A minibinder against a bacterial LexA repressor DNA-binding domain-containing protein

The surface that this binder covered had two parts: a loop with both polar and hydrophobic side chains, and a neighbouring helical stretch rich in alanine. It belonged to a bacterial LexA repressor DNA-binding domain-containing protein, and the binder was a helical miniprotein of 70 residues. The structures and binding effects described here, however plausible, were all predicted rather than measured.

Target sequence: MDKYERASQAWAVLAWAARHRQTLTYQHLGQATGMHPAGIGMILDPIQDYCRDRNLPPLTVLVVQKDTGLPSSGFTAAQAVQTASDQAKVFSFDWLSYGNPQVQGLRDRAVPVIEEVPGPVS

Starting binder sequence: SKEEKLFAEMIRKLEKLFEEFLKTGDEKKALREMSQVIEDFLSKVSDKKLKKKGMRTFNQFAIRVAFLSK

Computed backbone of the complex, before any changes:
Amino acid sequence: MDKYERASQAWAVLAWAARHRQTLTYQHLGQATGMHPAGIGMILDPIQDYCRDRNLPPLTVLVVQKDTGLPSSGFTAAQAVQTASDQAKVFSFDWLSYGNPQVQGLRDRAVPVIEEVPGPVS
Amino acid sequence: SKEEKLFAEMIRKLEKLFEEFLKTGDEKKALREMSQVIEDFLSKVSDKKLKKKGMRTFNQFAIRVAFLSK
Repeated sequence: MDKYERASQAWAVLAWAARHRQTLTYQHLGQATGMHPAGIGMILDPIQDYCRDRNLPPLTVLVVQKDTGLPSSGFTAAQAVQTASDQAKVFSFDWLSYGNPQVQGLRDRAVPVIEEVPGPVS
Repeated sequence: SKEEKLFAEMIRKLEKLFEEFLKTGDEKKALREMSQVIEDFLSKVSDKKLKKKGMRTFNQFAIRVAFLSK
């Protein structure tokens, strides 16, 4: 299973969490998807890009550090307010009615430069 | 300890501000005033674990304010 198939699975988990107003740690998301926590950042990038490009709430903001409940440690109040605003937007959006993106939709977003490079010239 | 008392006082202030938010519905005022409370706490505390605990508590209040305002 490649990273875009994993990102599709992670999307479903995050959409469920959003409906129930839950955040997840990197470890919990790894456990839910059968992935090592160290690989979670790689699969969140396609999801983040997809949401940005379609003006969706930033779904990946639900993945947080255990000790602060924020996406990273060592925050200012301004960063925490922005995170709370983004999480509230994510919780308020109807992800189930929107639907889960196709794996290809996540894949196309992640590597547009590679698709523009001519195939093996040699 | 002194810093734990500051943490408890920060919690009381955040709770009061949240109760005021529930009465007024004024999200911007609540988030502004709660931000001042956490910034004041962080300026007075040196214990990194307590700072992180404070930020976690603040984030929980901030999320509730932001969500209830949607």

Each trial made one mutation in the binder and was compared with the current lead, initially the starting design.

In the first trial, Lys70→Gln was computed to be favorable. The starting design had no reliable placement on the target, whereas this variant settled with Gln70, in the binder's terminal loop, against target Ala88. Removing a positive charge near target Lys89 may have helped. The variant became the current lead.

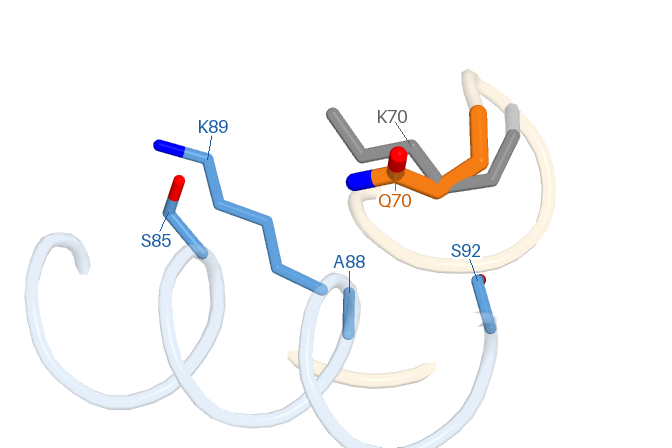
Lys70→Gln near target Ala88, Lys89 and Ser92, with the old side chain gray, the new one orange and target residues blue. Each close-up shows one of several predicted models, with close polar atoms joined by dashes; the text follows the consensus of the predictions, so the two can differ.

Lys52→His, in the binder's third helix, was computed to be roughly neutral. Lysine had rested against target Asp67 and Thr68, forming a salt bridge with the aspartate. Histidine lost the bridge but kept both neighbours and reached target Phe75, while binder Arg56 gained a hydrogen bond to the backbone of target Asp67. Gains and losses apparently balanced, and the current lead kept its lysine.

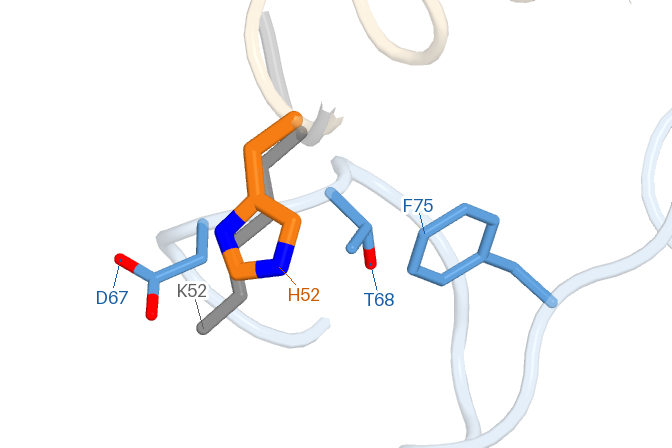
Lys52→His beside target Asp67, Thr68 and Phe75.

Back at the end of the chain, Gln70→Trp was computed to be strongly unfavorable. Glutamine had lain against target Ala88, but with tryptophan the binder could no longer be placed with confidence. The large indole ring was probably a poor match for a site that accepted a slender, polar side chain.

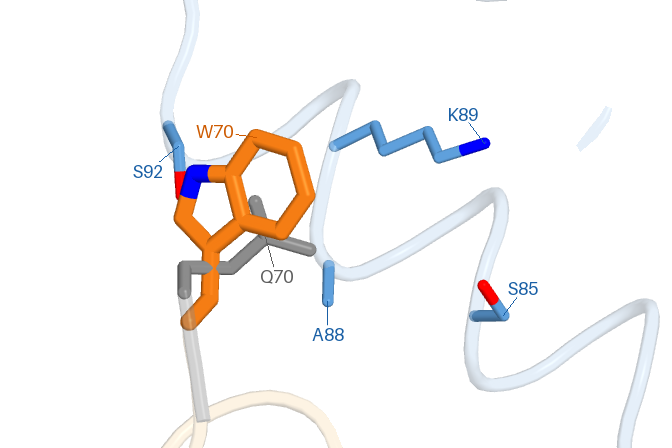
Gln70→Trp with target Ser85, Ala88, Lys89 and Ser92.

The next trial, Glu39→Trp in the second helix, was computed to be highly unfavorable. Glutamate had contacted target Ala77, and the variant had no dependable binding arrangement. An alanine neighbour might seem to invite a hydrophobic partner, but this position may have been too exposed or too confined for a bulky ring.

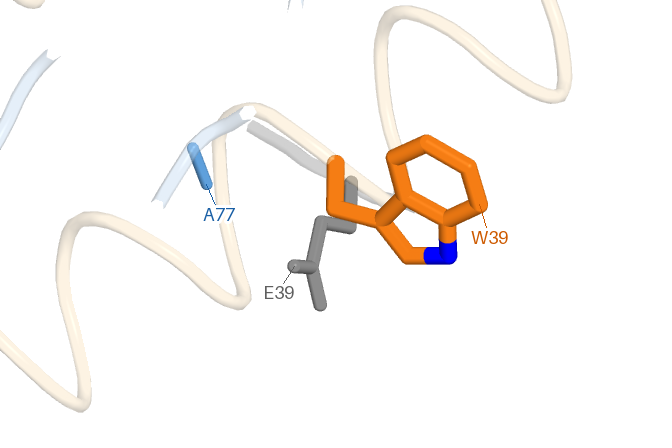
Glu39→Trp next to target Ala77.

For Arg56→Met, in the third helix, the effect was computed to be unfavorable. Arginine had leaned on target Thr68 and hydrogen-bonded to the backbone of target Lys66. Methionine offered a flexible chain but no hydrogen-bond donor, which may explain why the binder's position became uncertain.

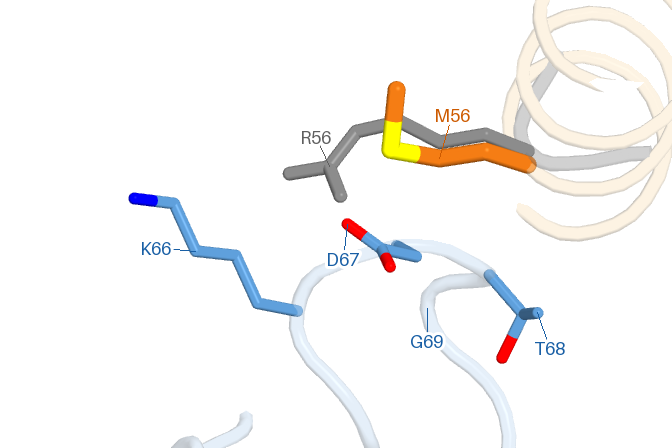
Arg56→Met alongside target Lys66, Asp67, Thr68 and Gly69.

Farther along that helix, Ala66→Leu was computed to be unfavorable. Alanine had only grazed target Ala84, Ser85 and Ala88, and leucine left no well-defined complex. Light contact need not mean spare room: the helices may already have been too close to admit a larger side chain.

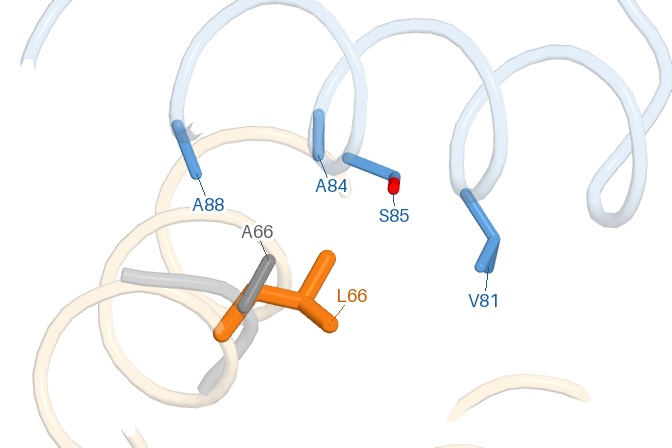
Ala66→Leu facing target Val81, Ala84, Ser85 and Ala88.

Phe67→Ile, at the adjacent position, was computed to be strongly favorable. Phenylalanine had contacted target Arg21 and Phe91; isoleucine kept Phe91 and exchanged Arg21 for target Ala88. Elsewhere, binder Leu31 met target Val81, and binder Gln70 gained a hydrogen bond to the backbone of target Ala88. The smaller, branched side chain plausibly let the whole binder seat better. This variant became the current lead, carrying both Ile67 and Gln70.

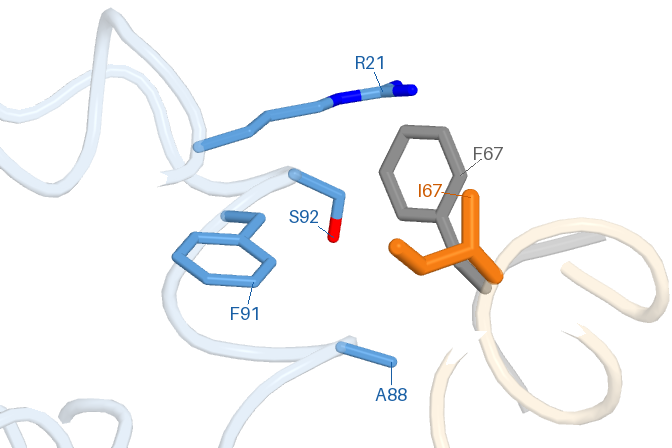
Phe67→Ile among target Arg21, Ala88, Phe91 and Ser92.

On that background, Gln70→Tyr was computed to be unfavorable. Glutamine had nestled against target Ala88, with hydrogen bonds to its backbone and to target Ser92. Tyrosine lay against target Lys89 and Ser92 but made neither bond, suggesting that its hydroxyl could not stand in for the amide.

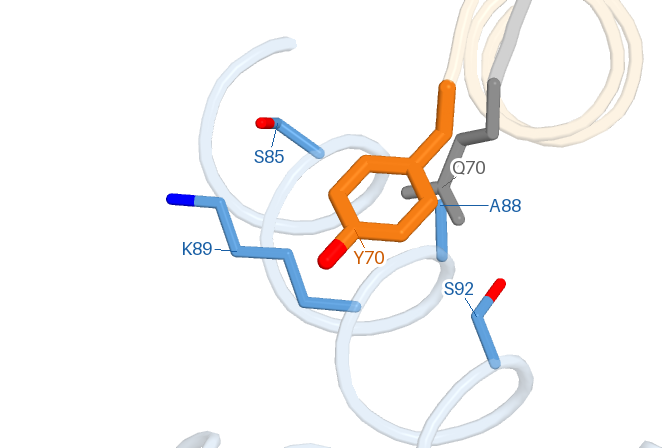
Gln70→Tyr near target Ala88, Lys89 and Ser92.

Gln70→Phe was likewise computed to be unfavorable. The ring touched target Ala88, Lys89 and Ser92, but glutamine's hydrogen bonds were again missing. Taken together, the aromatic variants suggested that a broad ring was worth less here than a well-placed polar group.

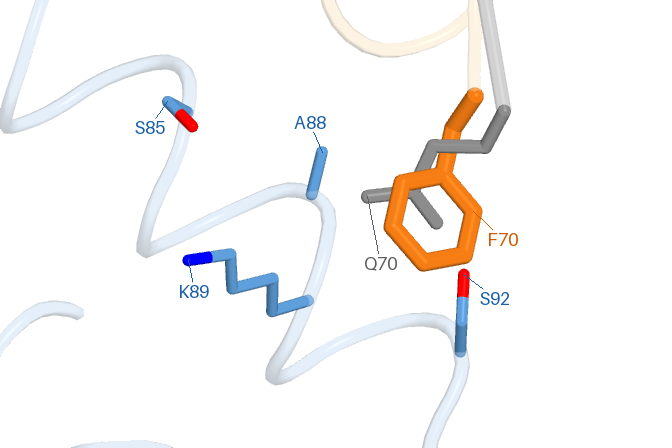
Gln70→Phe near target Ala88, Lys89 and Ser92.

The charge reversal Arg56→Glu was computed to be very unfavorable. In the current lead, arginine had rested on target Thr68; with glutamate, no reliable placement remained. Repulsion from nearby target Asp67 may have contributed, and the earlier methionine result suggested that simply losing arginine's charged tip was costly too.

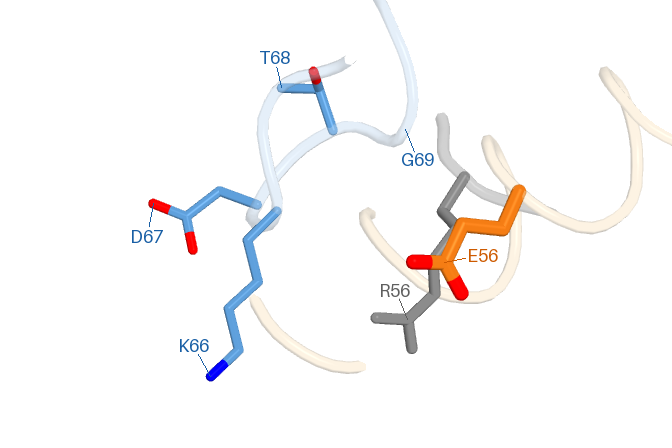
Arg56→Glu alongside target Lys66, Asp67, Thr68 and Gly69.

Ala62→Lys, in the third helix, was computed to be strongly unfavorable. Alanine had just brushed target Ala84, and the lysine variant could not be positioned with any certainty. A long, charged side chain probably found neither room nor a compensating partner between the helices.

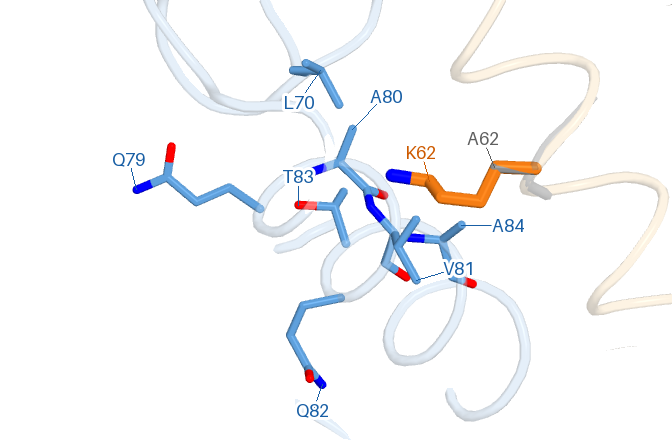
Ala62→Lys, laid onto the earlier design's pose, near target Leu70, Ala80, Val81 and Ala84.

In the following trial, Asn59→Ala was computed to be highly favorable. This third-helix asparagine had contacted target Leu70 and hydrogen-bonded to the backbone of target Gly69. Alanine kept only the leucine contact, so the contacts alone did not explain the gain. Alanine suits helices better and is easier to bury than an amide, which may have outweighed the lost bond. Ala59 joined Ile67 and Gln70 in the current lead.

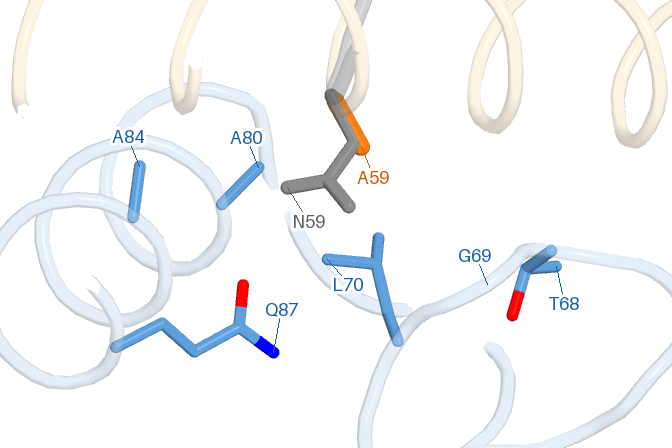
Asn59→Ala with target Gly69, Leu70, Ala80 and Ala84.

In the second helix, Leu31→Phe was computed to be about neutral. Both side chains sat against target Val81, and the ring found no additional partner. Either hydrophobic residue seemed adequate, and leucine stayed.

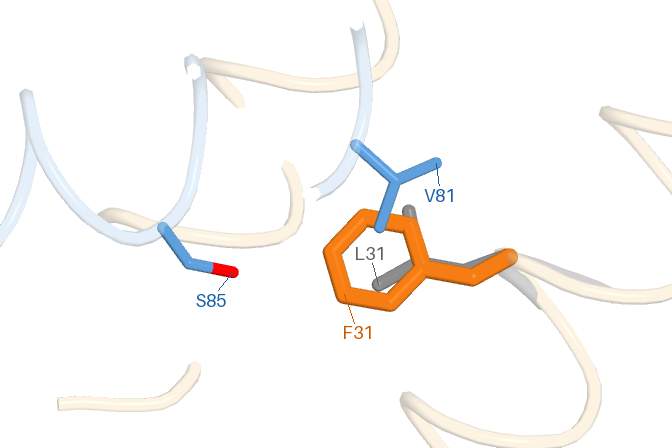
Leu31→Phe beside target Val81 and Ser85.

Glu39→Phe was computed to be unfavorable. Glutamate's contact with target Ala77 disappeared, and phenylalanine made no lasting contact of its own. As with tryptophan, a well-solvated charge had apparently been traded for a ring that the target could not use.

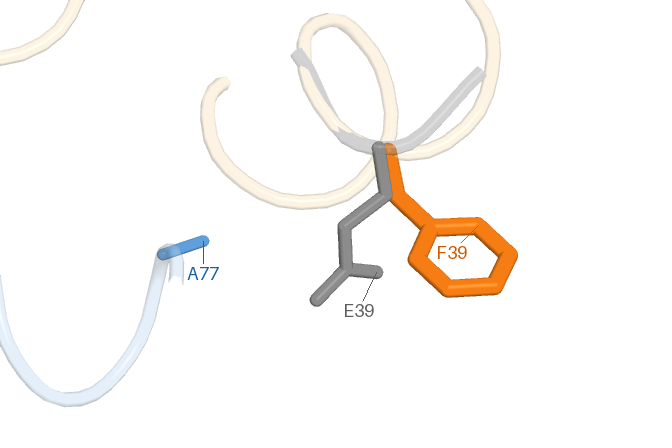
Glu39→Phe next to target Ala77.

With Phe58→Val, in the third helix, the change was computed to be very unfavorable. Phenylalanine had spanned target Ala77, Ala80 and Val81, and without it the binder had no clear seat. Valine was presumably too short to cover this patch of small hydrophobic side chains.

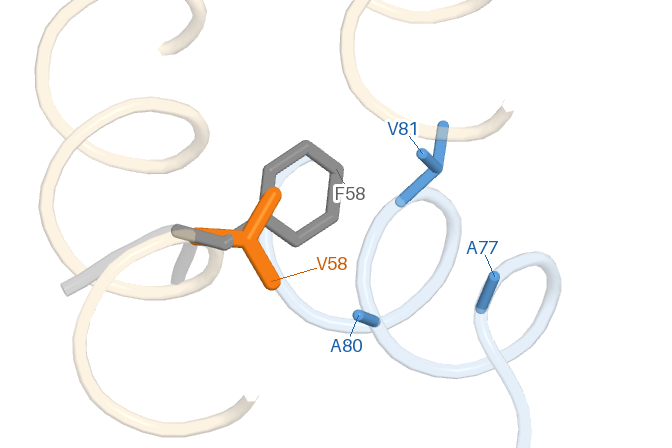
Phe58→Val facing target Ala77, Ala80 and Val81.

Ala62→Val was computed to be unfavorable. Valine turned a glancing contact with target Ala84 into a fuller one, and binder Met55 reached target Phe75, so the contacts gave no obvious reason for the decline. Read with the lysine result, it suggested that extra bulk here disturbed the fit between the helices.

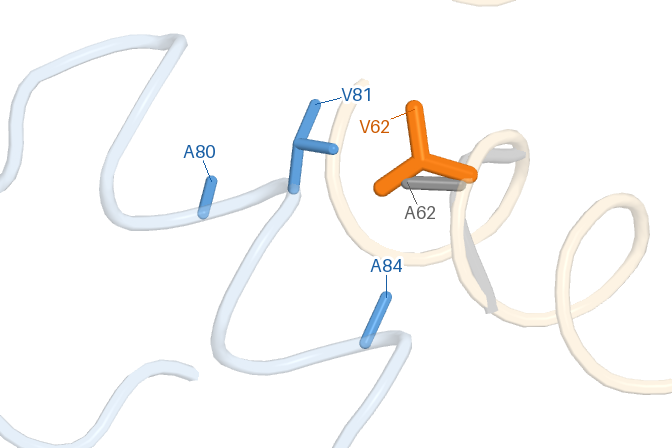
Ala62→Val facing target Ala80, Val81 and Ala84.

Ala66→Gly was computed to be strongly unfavorable. Alanine had by now settled against target Ala84, whereas glycine only skimmed target Ala88. Binder Met55 gained contact with target Phe75, but binder Gln70 lost its hydrogen bond to the backbone of target Ala88. Glycine may have loosened the end of the helix as well as removing a useful methyl group. Given the earlier leucine result, alanine appeared to be the best-fitting size.

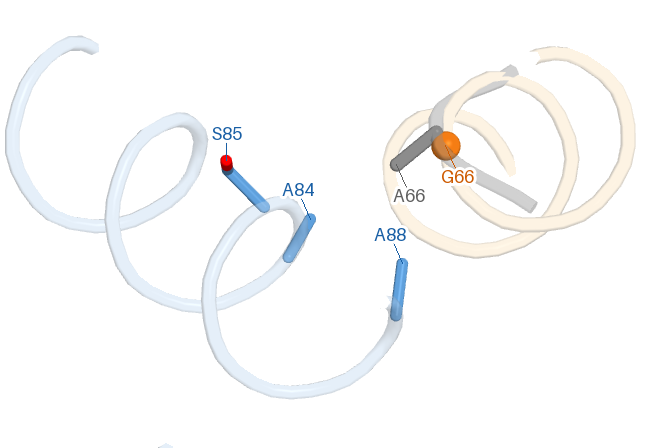
Ala66→Gly opposite target Ala84, Ser85 and Ala88.

The best design overall carried Asn59→Ala/Phe67→Ile/Lys70→Gln. Together these mutations were computed to be strongly favorable relative to the start, and the interface was predicted with confidence.

Final binder sequence: SKEEKLFAEMIRKLEKLFEEFLKTGDEKKALREMSQVIEDFLSKVSDKKLKKKGMRTFAQFAIRVAILSQ

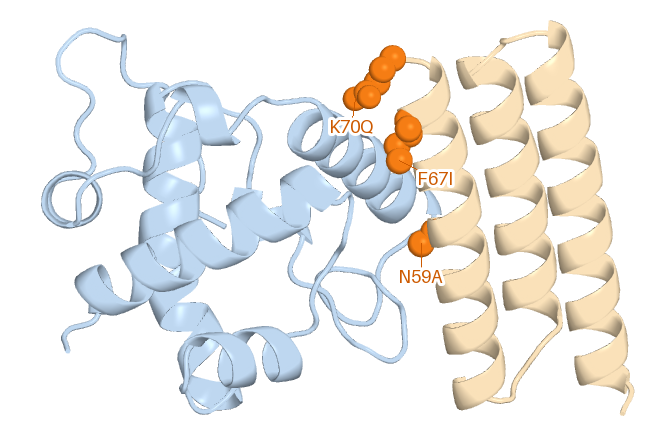
The final complex, with the target pale blue, the binder pale orange and the side chains that differ from the start as orange spheres.

The predictions favored a binder whose third helix presented a closely fitted hydrophobic face. Binder Phe58 supplied a large ring over target Ala77, Ala80 and Val81, while the more compact binder Ile67 suited target Phe91. Binder Ile63, which was never varied, contacted target Ala84, Gln87, Ala88 and Phe91. Alanine was preferred at binder position 59, against target Leu70, and at positions 62 and 66, near target Ala84.

Around that face, the predictions favored polar anchors: binder Arg56 at the target loop around Asp67 and Thr68, and binder Gln70 bonding to target Ser92 and the Ala88 backbone. Binder position 52 accepted lysine or histidine, position 31 accepted leucine or phenylalanine, and position 39 did best with glutamate. The binder changes predicted to weaken binding, and so the ones to avoid, were aromatic rings at 39 or 70, added bulk at 62 or 66, glycine at 66, a short side chain at 58, and loss of the arginine at 56.